# Tuning a minibinder, swap by swap

The target is an ArnR1-like winged helix-turn-helix domain-containing protein from the Asgard group.

Target sequence: MRQRRTPQMCIEEFFTLLKEKGPQSIQNICKELGFGWEQLDSYIQLIKYIQDNPLLVDKKIGDRTRIIYLEKKD

Starting minibinder: QKKLSEEEVEKAAEKSIEKFKKLAKDALSEEEMEKIIEMLKEVFREALKNPEKAKKLLKKAIKAAESVSKGNEKIVIFVYIAVIILLNLQ

In silico complex, binder last:
Amino acid sequence: MRQRRTPQMCIEEFFTLLKEKGPQSIQNICKELGFGWEQLDSYIQLIKYIQDNPLLVDKKIGDRTRIIYLEKKD
Amino acid sequence: QKKLSEEEVEKAAEKSIEKFKKLAKDALSEEEMEKIIEMLKEVFREALKNPEKAKKLLKKAIKAAESVSKGNEKIVIFVYIAVIILLNLQ
């Protein structure tokens, strides 16, 4: 089942989680969606590369905690 | 009423296409890249006007990207994310 998720399904689950639950730590996203850390980080970096206006925010809190959330548009 | 103009959508689409070219330069041929770009342009043009048609066109673009990417999921994910970001600008 894990290896049968398409990249699109993974991204849909990621956005859905953030829309439903709001800000999430990297650790919790990995736990909730069954993502590896490197897999999730690659998604986050790609989204940040594509976006012109902040849609996805990757906020570092302290040394080890990253909080990910969807920015609300003005 | 606030909404994005067609010009604003077109500019965002052009930026996404430029970023795609940089990402795909080492992975796709010029012909493969142009094919995906043309499909993305169609998706972007329909995104404001007919989101349901744009979703169908996106599925076709993703299949084409899967076909040419040979397992490079970044190419496929780029196609999907670029459109999702654009749709959320509405």
């Amino acid at each position: 089942m894990r290896q049968r998720r398409t990249p699109q399904m993974c991204i849909e689950e990621f956005f859905t989680l953030l829309k439903e639950k709001g800000p999430q730590s990297i650790q919790n996203i990995c736990k909730e969606l069954g993502f590896g850390w490197e897999q999730l980080d690659s998604y986050i970096q790609l989204i940040k590369y594509i976006q012109d206006n902040p849609l996805l925010v990757d906020k570092k809190i302290g040394d080890r905690t990253r909080i990910i959330y969807l920015e609300k548009k003005d | 009423q606030k909404k994005l103009s067609e010009e604003e959508v077109e500019k965002a689409a052009e930026k996404s296409i430029e970023k795609f070219k940089k990402l795909a330069k080492d992975a796709l041929s010029e012909e493969e890249m142009e094919k995906i770009i043309e499909m993305l342009k169609e998706v972007f043009r329909e995104a404001l006007k007919n989101p349901e048609k744009a979703k169908k066109l996106l599925k076709k673009a993703i299949k084409a990207a899967e076909s040419v990417s040979k397992g490079n999921e970044k190419i496929v994910i780029f196609v999907y994310i670029a459109v999702i970001i654009l749709l959320n600008l509405q």

Nothing here was measured in a lab: every structure and every effect on binding is a model's prediction.

## 1. L4Y, K15E and V76I

Once L4Y, K15E and V76I are introduced, the predicted interaction weakens. The swaps sit in a binder loop, helix 1 and helix 4, respectively. Neither this variant nor the starting design docks convincingly, so contacts cannot explain the drop. The start remains the reference, the best design so far, on which each variant is built.

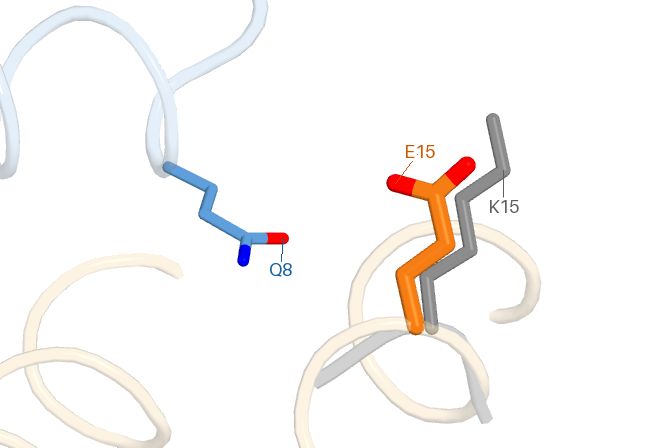
K15E near target Q8, with the old binder overlaid on the new pose, the old side chain in gray, the new one in orange and target residues in blue. Dashes in these pictures mark polar contacts in a single prediction; the description keeps to bonds found in a majority of the models.

## 2. I62M

Variant I62M is predicted to preserve affinity. It trades a branched side chain in binder helix 3 for a flexible one, but the binding mode stays uncertain and the swap is not kept.

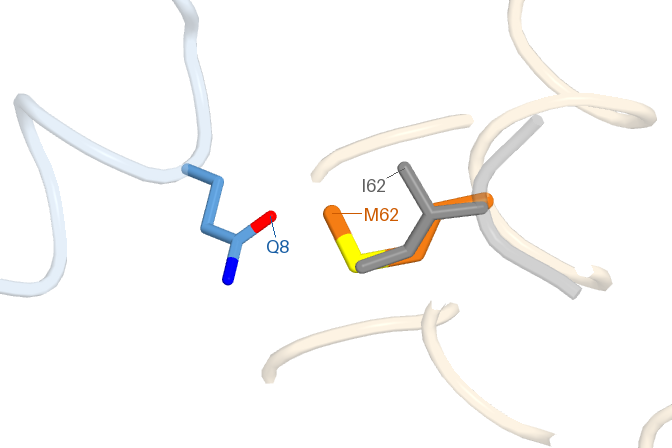
I62M beside target Q8.

## 3. K15L, K19H and I77A

Taken together, K15L, K19H and I77A appear to disfavor binding in the model. Binder helix 1 loses two lysines and helix 4 loses some hydrophobic bulk. With no reliable pose, the cause is unclear, and the reference stands.

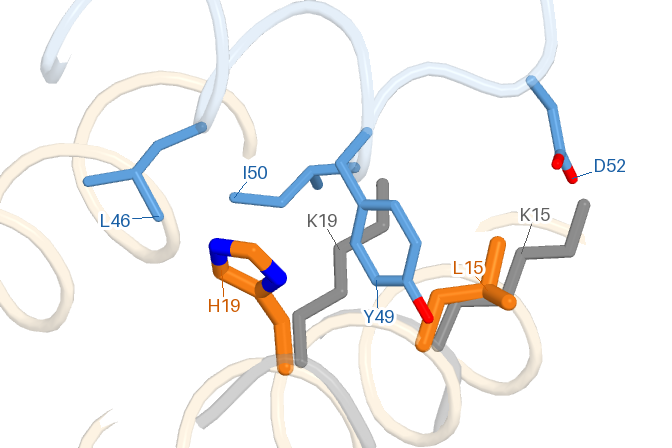
K19H and K15L with target L46, Y49, I50 and D52, the old binder overlaid on the new pose.

## 4. K19L, E66F and I85F

With K19L, E66F and I85F in place, the modelled interaction weakens. Adding greasy side chains to binder helices 1, 3 and 4 does not settle the pose, and all three are discarded.

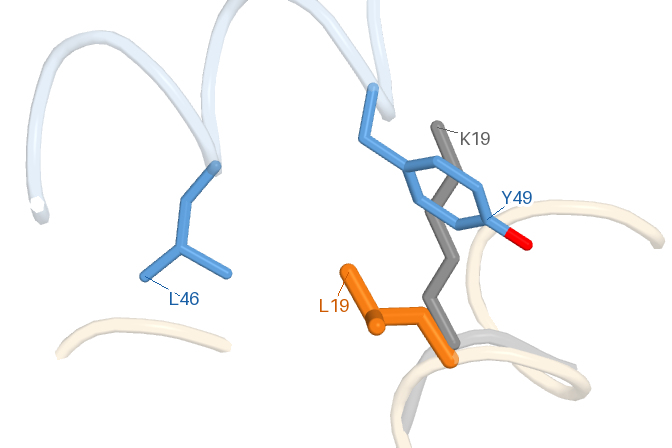
K19L near target L46 and Y49, the old binder overlaid on the new pose.

## 5. I84V

Variant I84V comes out as affinity-preserving in the prediction. It trims one carbon from a side chain in binder helix 4. Docking remains unresolved, and the reference is unchanged.

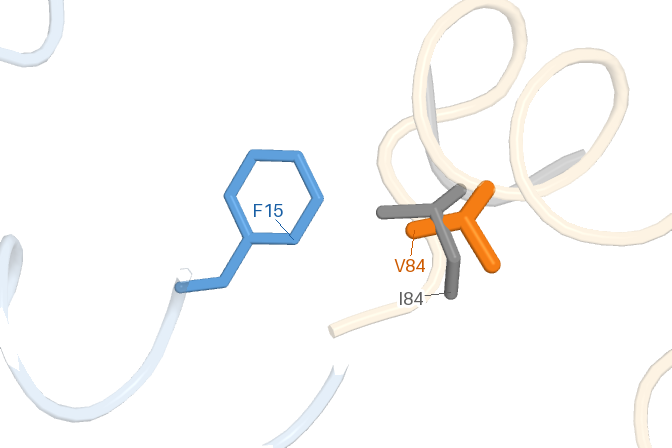
I84V beside target F15.

## 6. I77V

Taken on its own, I77V looks binding-neutral to the model. The same small trim, earlier in helix 4, again yields no dependable pose and is left behind.

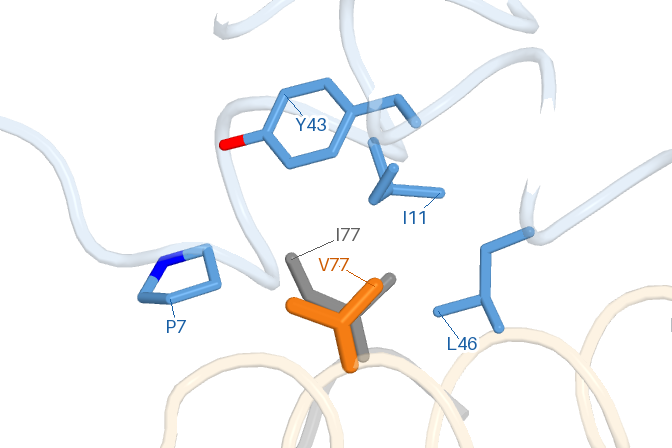
I77V among target P7, I11, Y43 and L46.

## 7. L23F

Once L23F is introduced, the predicted interaction strengthens. A well-defined pose emerges for the first time, with the new phenylalanine in binder helix 1 resting against target L46. Its broad ring plausibly covers that hydrophobic spot better than leucine could. This variant becomes the reference.

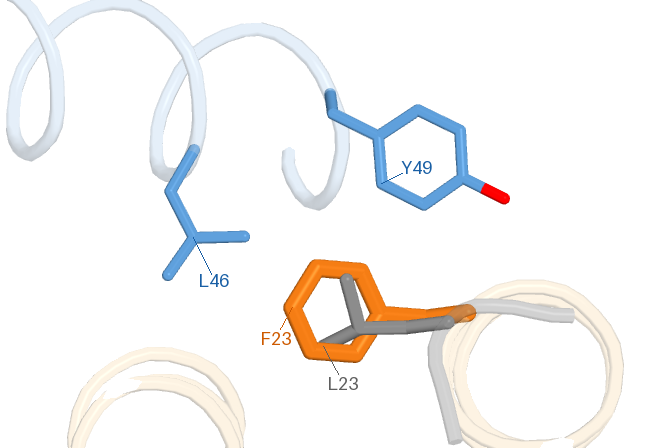
L23F with target L46 and Y49.

## 8. Y80R, I81V and I85L

The variant carrying Y80R, I81V and I85L is predicted to lower affinity, and the pose becomes uncertain again. All three swaps lie in binder helix 4. In the reference, Y80 touches target Q8 and I11, I81 nestles among target I11, L46, I47 and I50, and I85 meets target I50, Q51 and L55.

Replacing a ring with a charge while shrinking a central side chain probably suits this largely hydrophobic surface poorly, though no single swap can be blamed. None is kept.

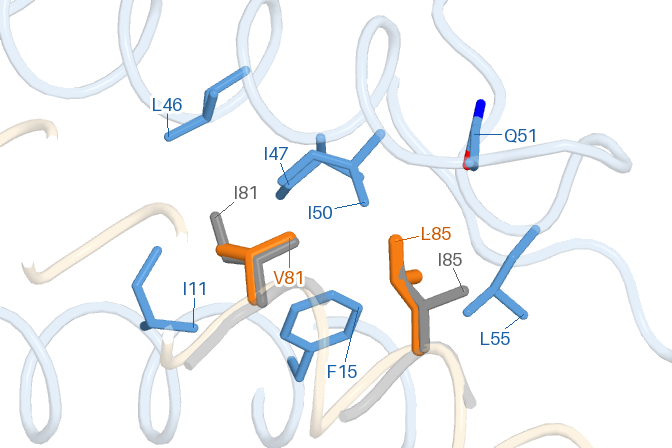
I85L and I81V against target I11, F15, L46, I47, I50, Q51 and L55.

## 9. F44L, I77A and N88M

As a set, F44L, I77A and N88M appear to favor binding in the model. Binder N88, late in helix 4, only grazed target K19, whereas methionine reaches target F15, L55 and L70, a good match for a long nonpolar chain. Binder I77 leaned on target P7, I11, Y43 and L46, while alanine just brushes P7, I11 and L46. Position 44, in helix 2, has no lasting target contact either way.

The methionine is a tempting explanation, but it is not tested alone. All three enter the reference.

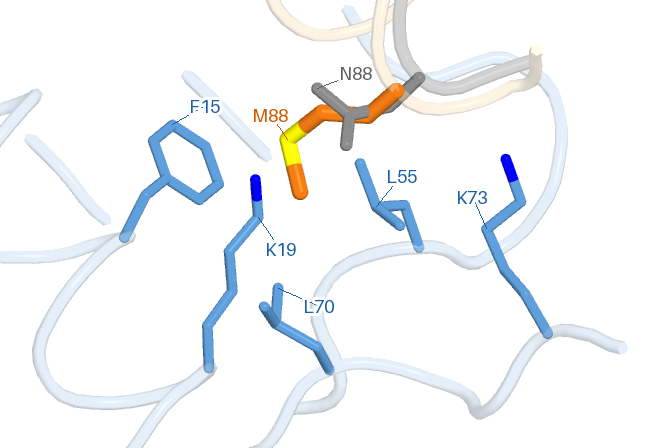
N88M with target F15, K19, L55, L70 and K73.

## 10. V76I

When V76I is added, the computed interaction strengthens. Valine at this spot in binder helix 4 made no consistent contact, but isoleucine, one carbon larger, reaches the ring of target P7. The swap is kept. It also appeared in variant 1, a reminder that a useful change can hide within an unfavorable group on a different background.

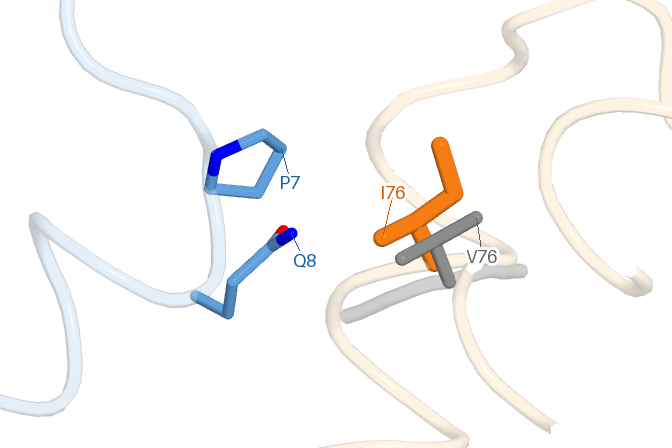
V76I beside target P7 and Q8.

## 11. L57Y, E73D and I84K

The combination of L57Y, E73D and I84K is predicted to be affinity-lowering. Binder position 57, in helix 3, stays off the interface, and position 73 still touches target P7. Binder K84 retains isoleucine's contact with target F15 and adds a salt bridge to target E12, but sits near the like-charged target K19.

Elsewhere, binder Y80 gains a hydrogen bond to target E12, while binder M88 loses touch with target K19 and L70. These mixed changes single out no culprit, and the reference holds.

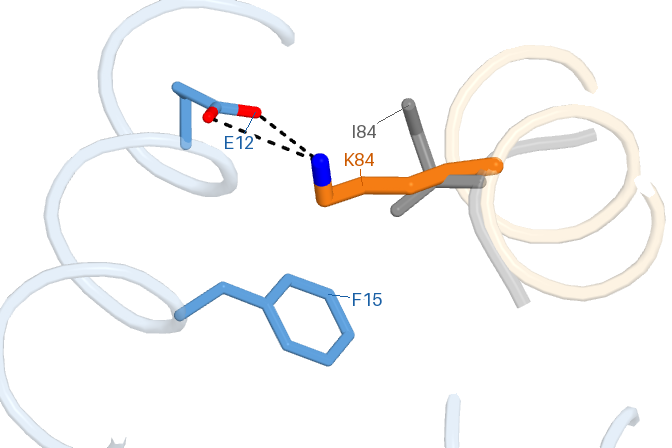
I84K with target E12 and F15.

## 12. I85L

By itself, I85L appears binding-neutral in the prediction. Both side chains touch target I50 and Q51, with leucine exchanging target L55 for I47. One hydrophobic contact seems about as good as the other, and the swap is not adopted here.

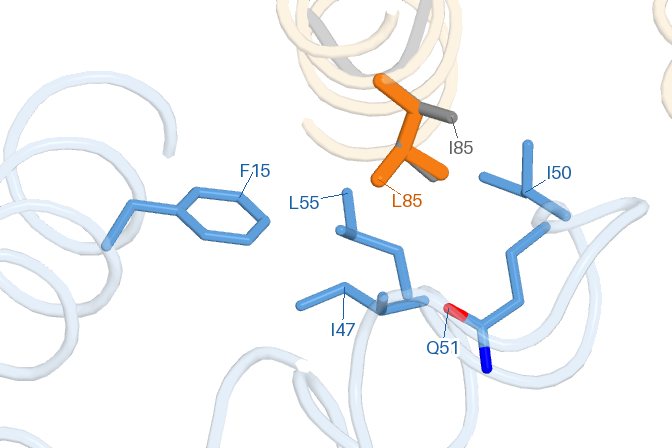
I85L among target F15, I47, I50, Q51 and L55.

## 13. E73D

Once E73D is introduced, the modelled interaction stays about the same. The shorter acid in binder helix 4 keeps both its charge and its contact with target P7, so it is unlikely to explain variant 11 alone. The reference retains glutamate.

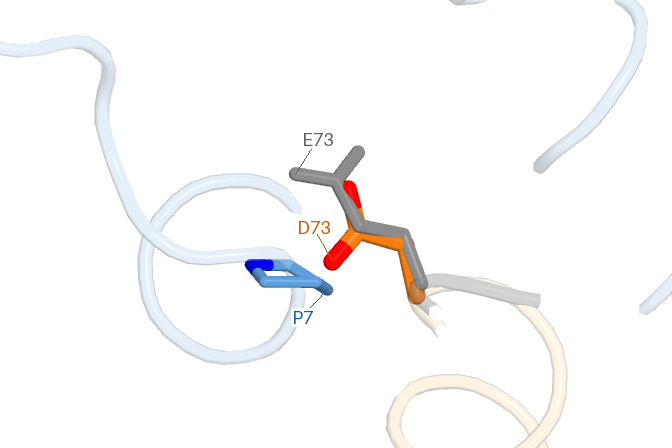
E73D beside target P7.

## 14. I62M

Variant I62M, on the current reference, is predicted to lower affinity. Methionine presses against target Q8, which isoleucine only skimmed, and binder I76 also picks up Q8. However, binder K19 loses a backbone hydrogen bond to target Y49 and its packing against target I50.

The extra reach may nudge the binder away from more valuable contacts, a cost that would not show in the unsettled pose of variant 2. The swap is dropped.

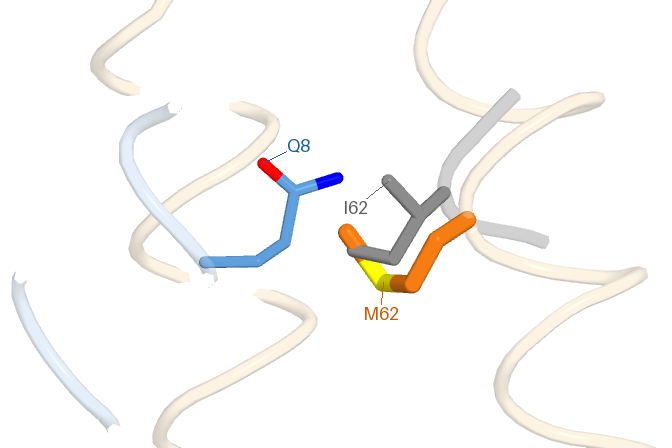
I62M next to target Q8.

## 15. K22G, I76V and F78E

Taken together, K22G, I76V and F78E appear to strongly disfavor binding in the model, and the defined pose is lost. In the reference, binder F78 in helix 4 lies against target L46, Y49 and I50, a poor environment for a glutamate's charge. I76V gives back the carbon that reached target P7. Binder K22 only brushed target Y49, but glycine may loosen helix 1. Any of these could contribute, and none is kept.

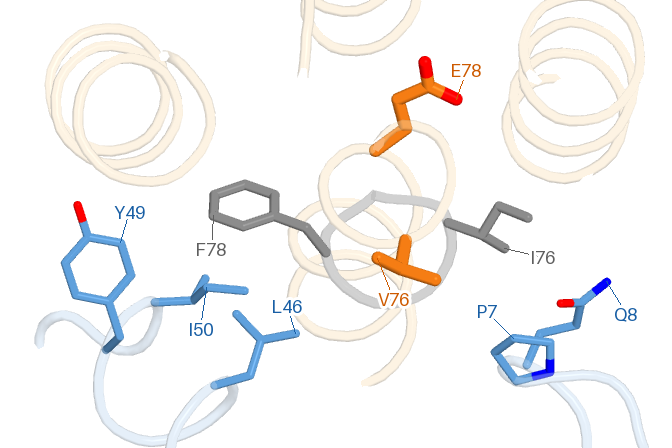
F78E and I76V with target P7, Q8, L46, Y49 and I50, the variant overlaid on the earlier design's pose.

## 16. A61L, I84K and I85L

With A61L, I84K and I85L introduced, the predicted interaction strengthens. Binder K84 again touches target F15 and pairs with target E12 despite the nearby target K19, and binder Y80 again hydrogen-bonds to E12. Binder L85 gives up target L55 but adds F15 and I47, keeping I50 and Q51. Position 61, in helix 3, makes no persistent target contact before or after.

Since I85L was neutral alone and I84K also featured in an unfavorable variant, the gain may come from A61L acting within the binder, or from the combination. All three join the reference.

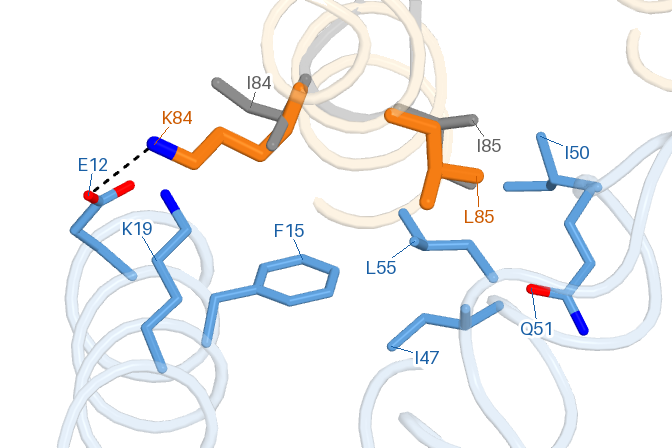
I85L and I84K with target E12, F15, K19, I47, I50, Q51 and L55.

## 17. K84E

Variant K84E is expected to roughly preserve affinity. The reversed charge switches its salt bridge from target E12 to target K19 while still lying against target F15. Binder Y80 trades its hydrogen bond for packing on target E12 and F15, binder I76 shifts from target P7 to Q8, and binder F78 lets go of target L46. With a partner available for either charge, the changes seem to cancel. Lysine stays.

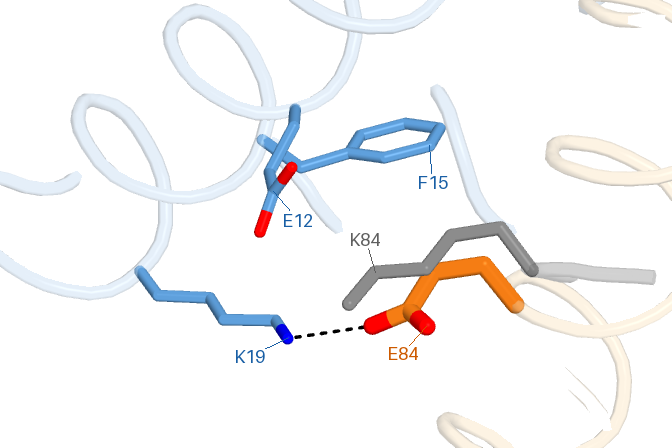
K84E with target E12, F15 and K19.

## 18. K19D

Taken on its own, K19D appears to disfavor binding in the model. The lysine in binder helix 1 lay along target Y49 and I50 and hydrogen-bonded to the backbone of both. Aspartate, short and unable to donate such bonds, keeps only the packing on Y49.

Binder K15 gains a hydrogen bond to the target Y49 backbone, but binder E73 loses its salt bridge with target R4, and binder F78 loses target L46. The reference is retained.

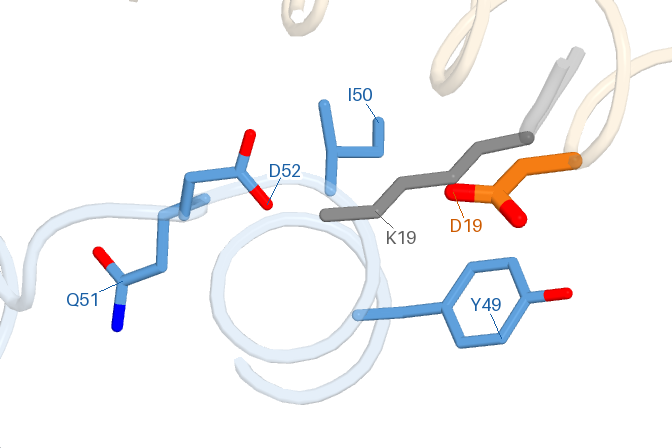
K19D near target Y49, I50, Q51 and D52.

## What this target wants

The best design is variant 16, which carries L23F, F44L, A61L, V76I, I77A, I84K, I85L and N88M. It is predicted to bind far better than the start, with a confidently modelled interface.

Final sequence: QKKLSEEEVEKAAEKSIEKFKKFAKDALSEEEMEKIIEMLKEVLREALKNPEKAKKLLKKLIKAAESVSKGNEKIIAFVYIAVKLLLMLQ

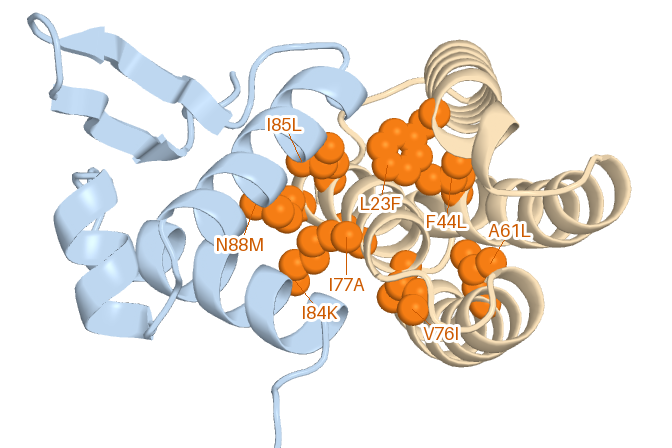
The final complex, with the target in pale blue, the binder in pale orange and side chains that differ from the start as orange spheres.

The predictions favor a hydrophobic face on binder helix 4. F78, I81 and L85 gather around target I50, Y80 covers target Q8 and I11, and the long M88 extends to target F15, L55 and L70. The two gains traceable to single swaps both add nonpolar bulk: F23 in helix 1 against target L46, and I76 against target P7.

Around this core, the model favors matched polar contacts. Binder K19 supplies a long hydrogen-bond donor for the backbone of target Y49 and I50, binder K15 pairs with target D52, and binder E73 with target R4. There is some latitude: position 73 accepts either acid, 84 either lysine or glutamate, and 85 either isoleucine or leucine.

The predictions argue against aspartate at binder position 19 and methionine at 62. They also suggest keeping charges out of the aromatic positions 78 and 80, although those swaps were only tried alongside others.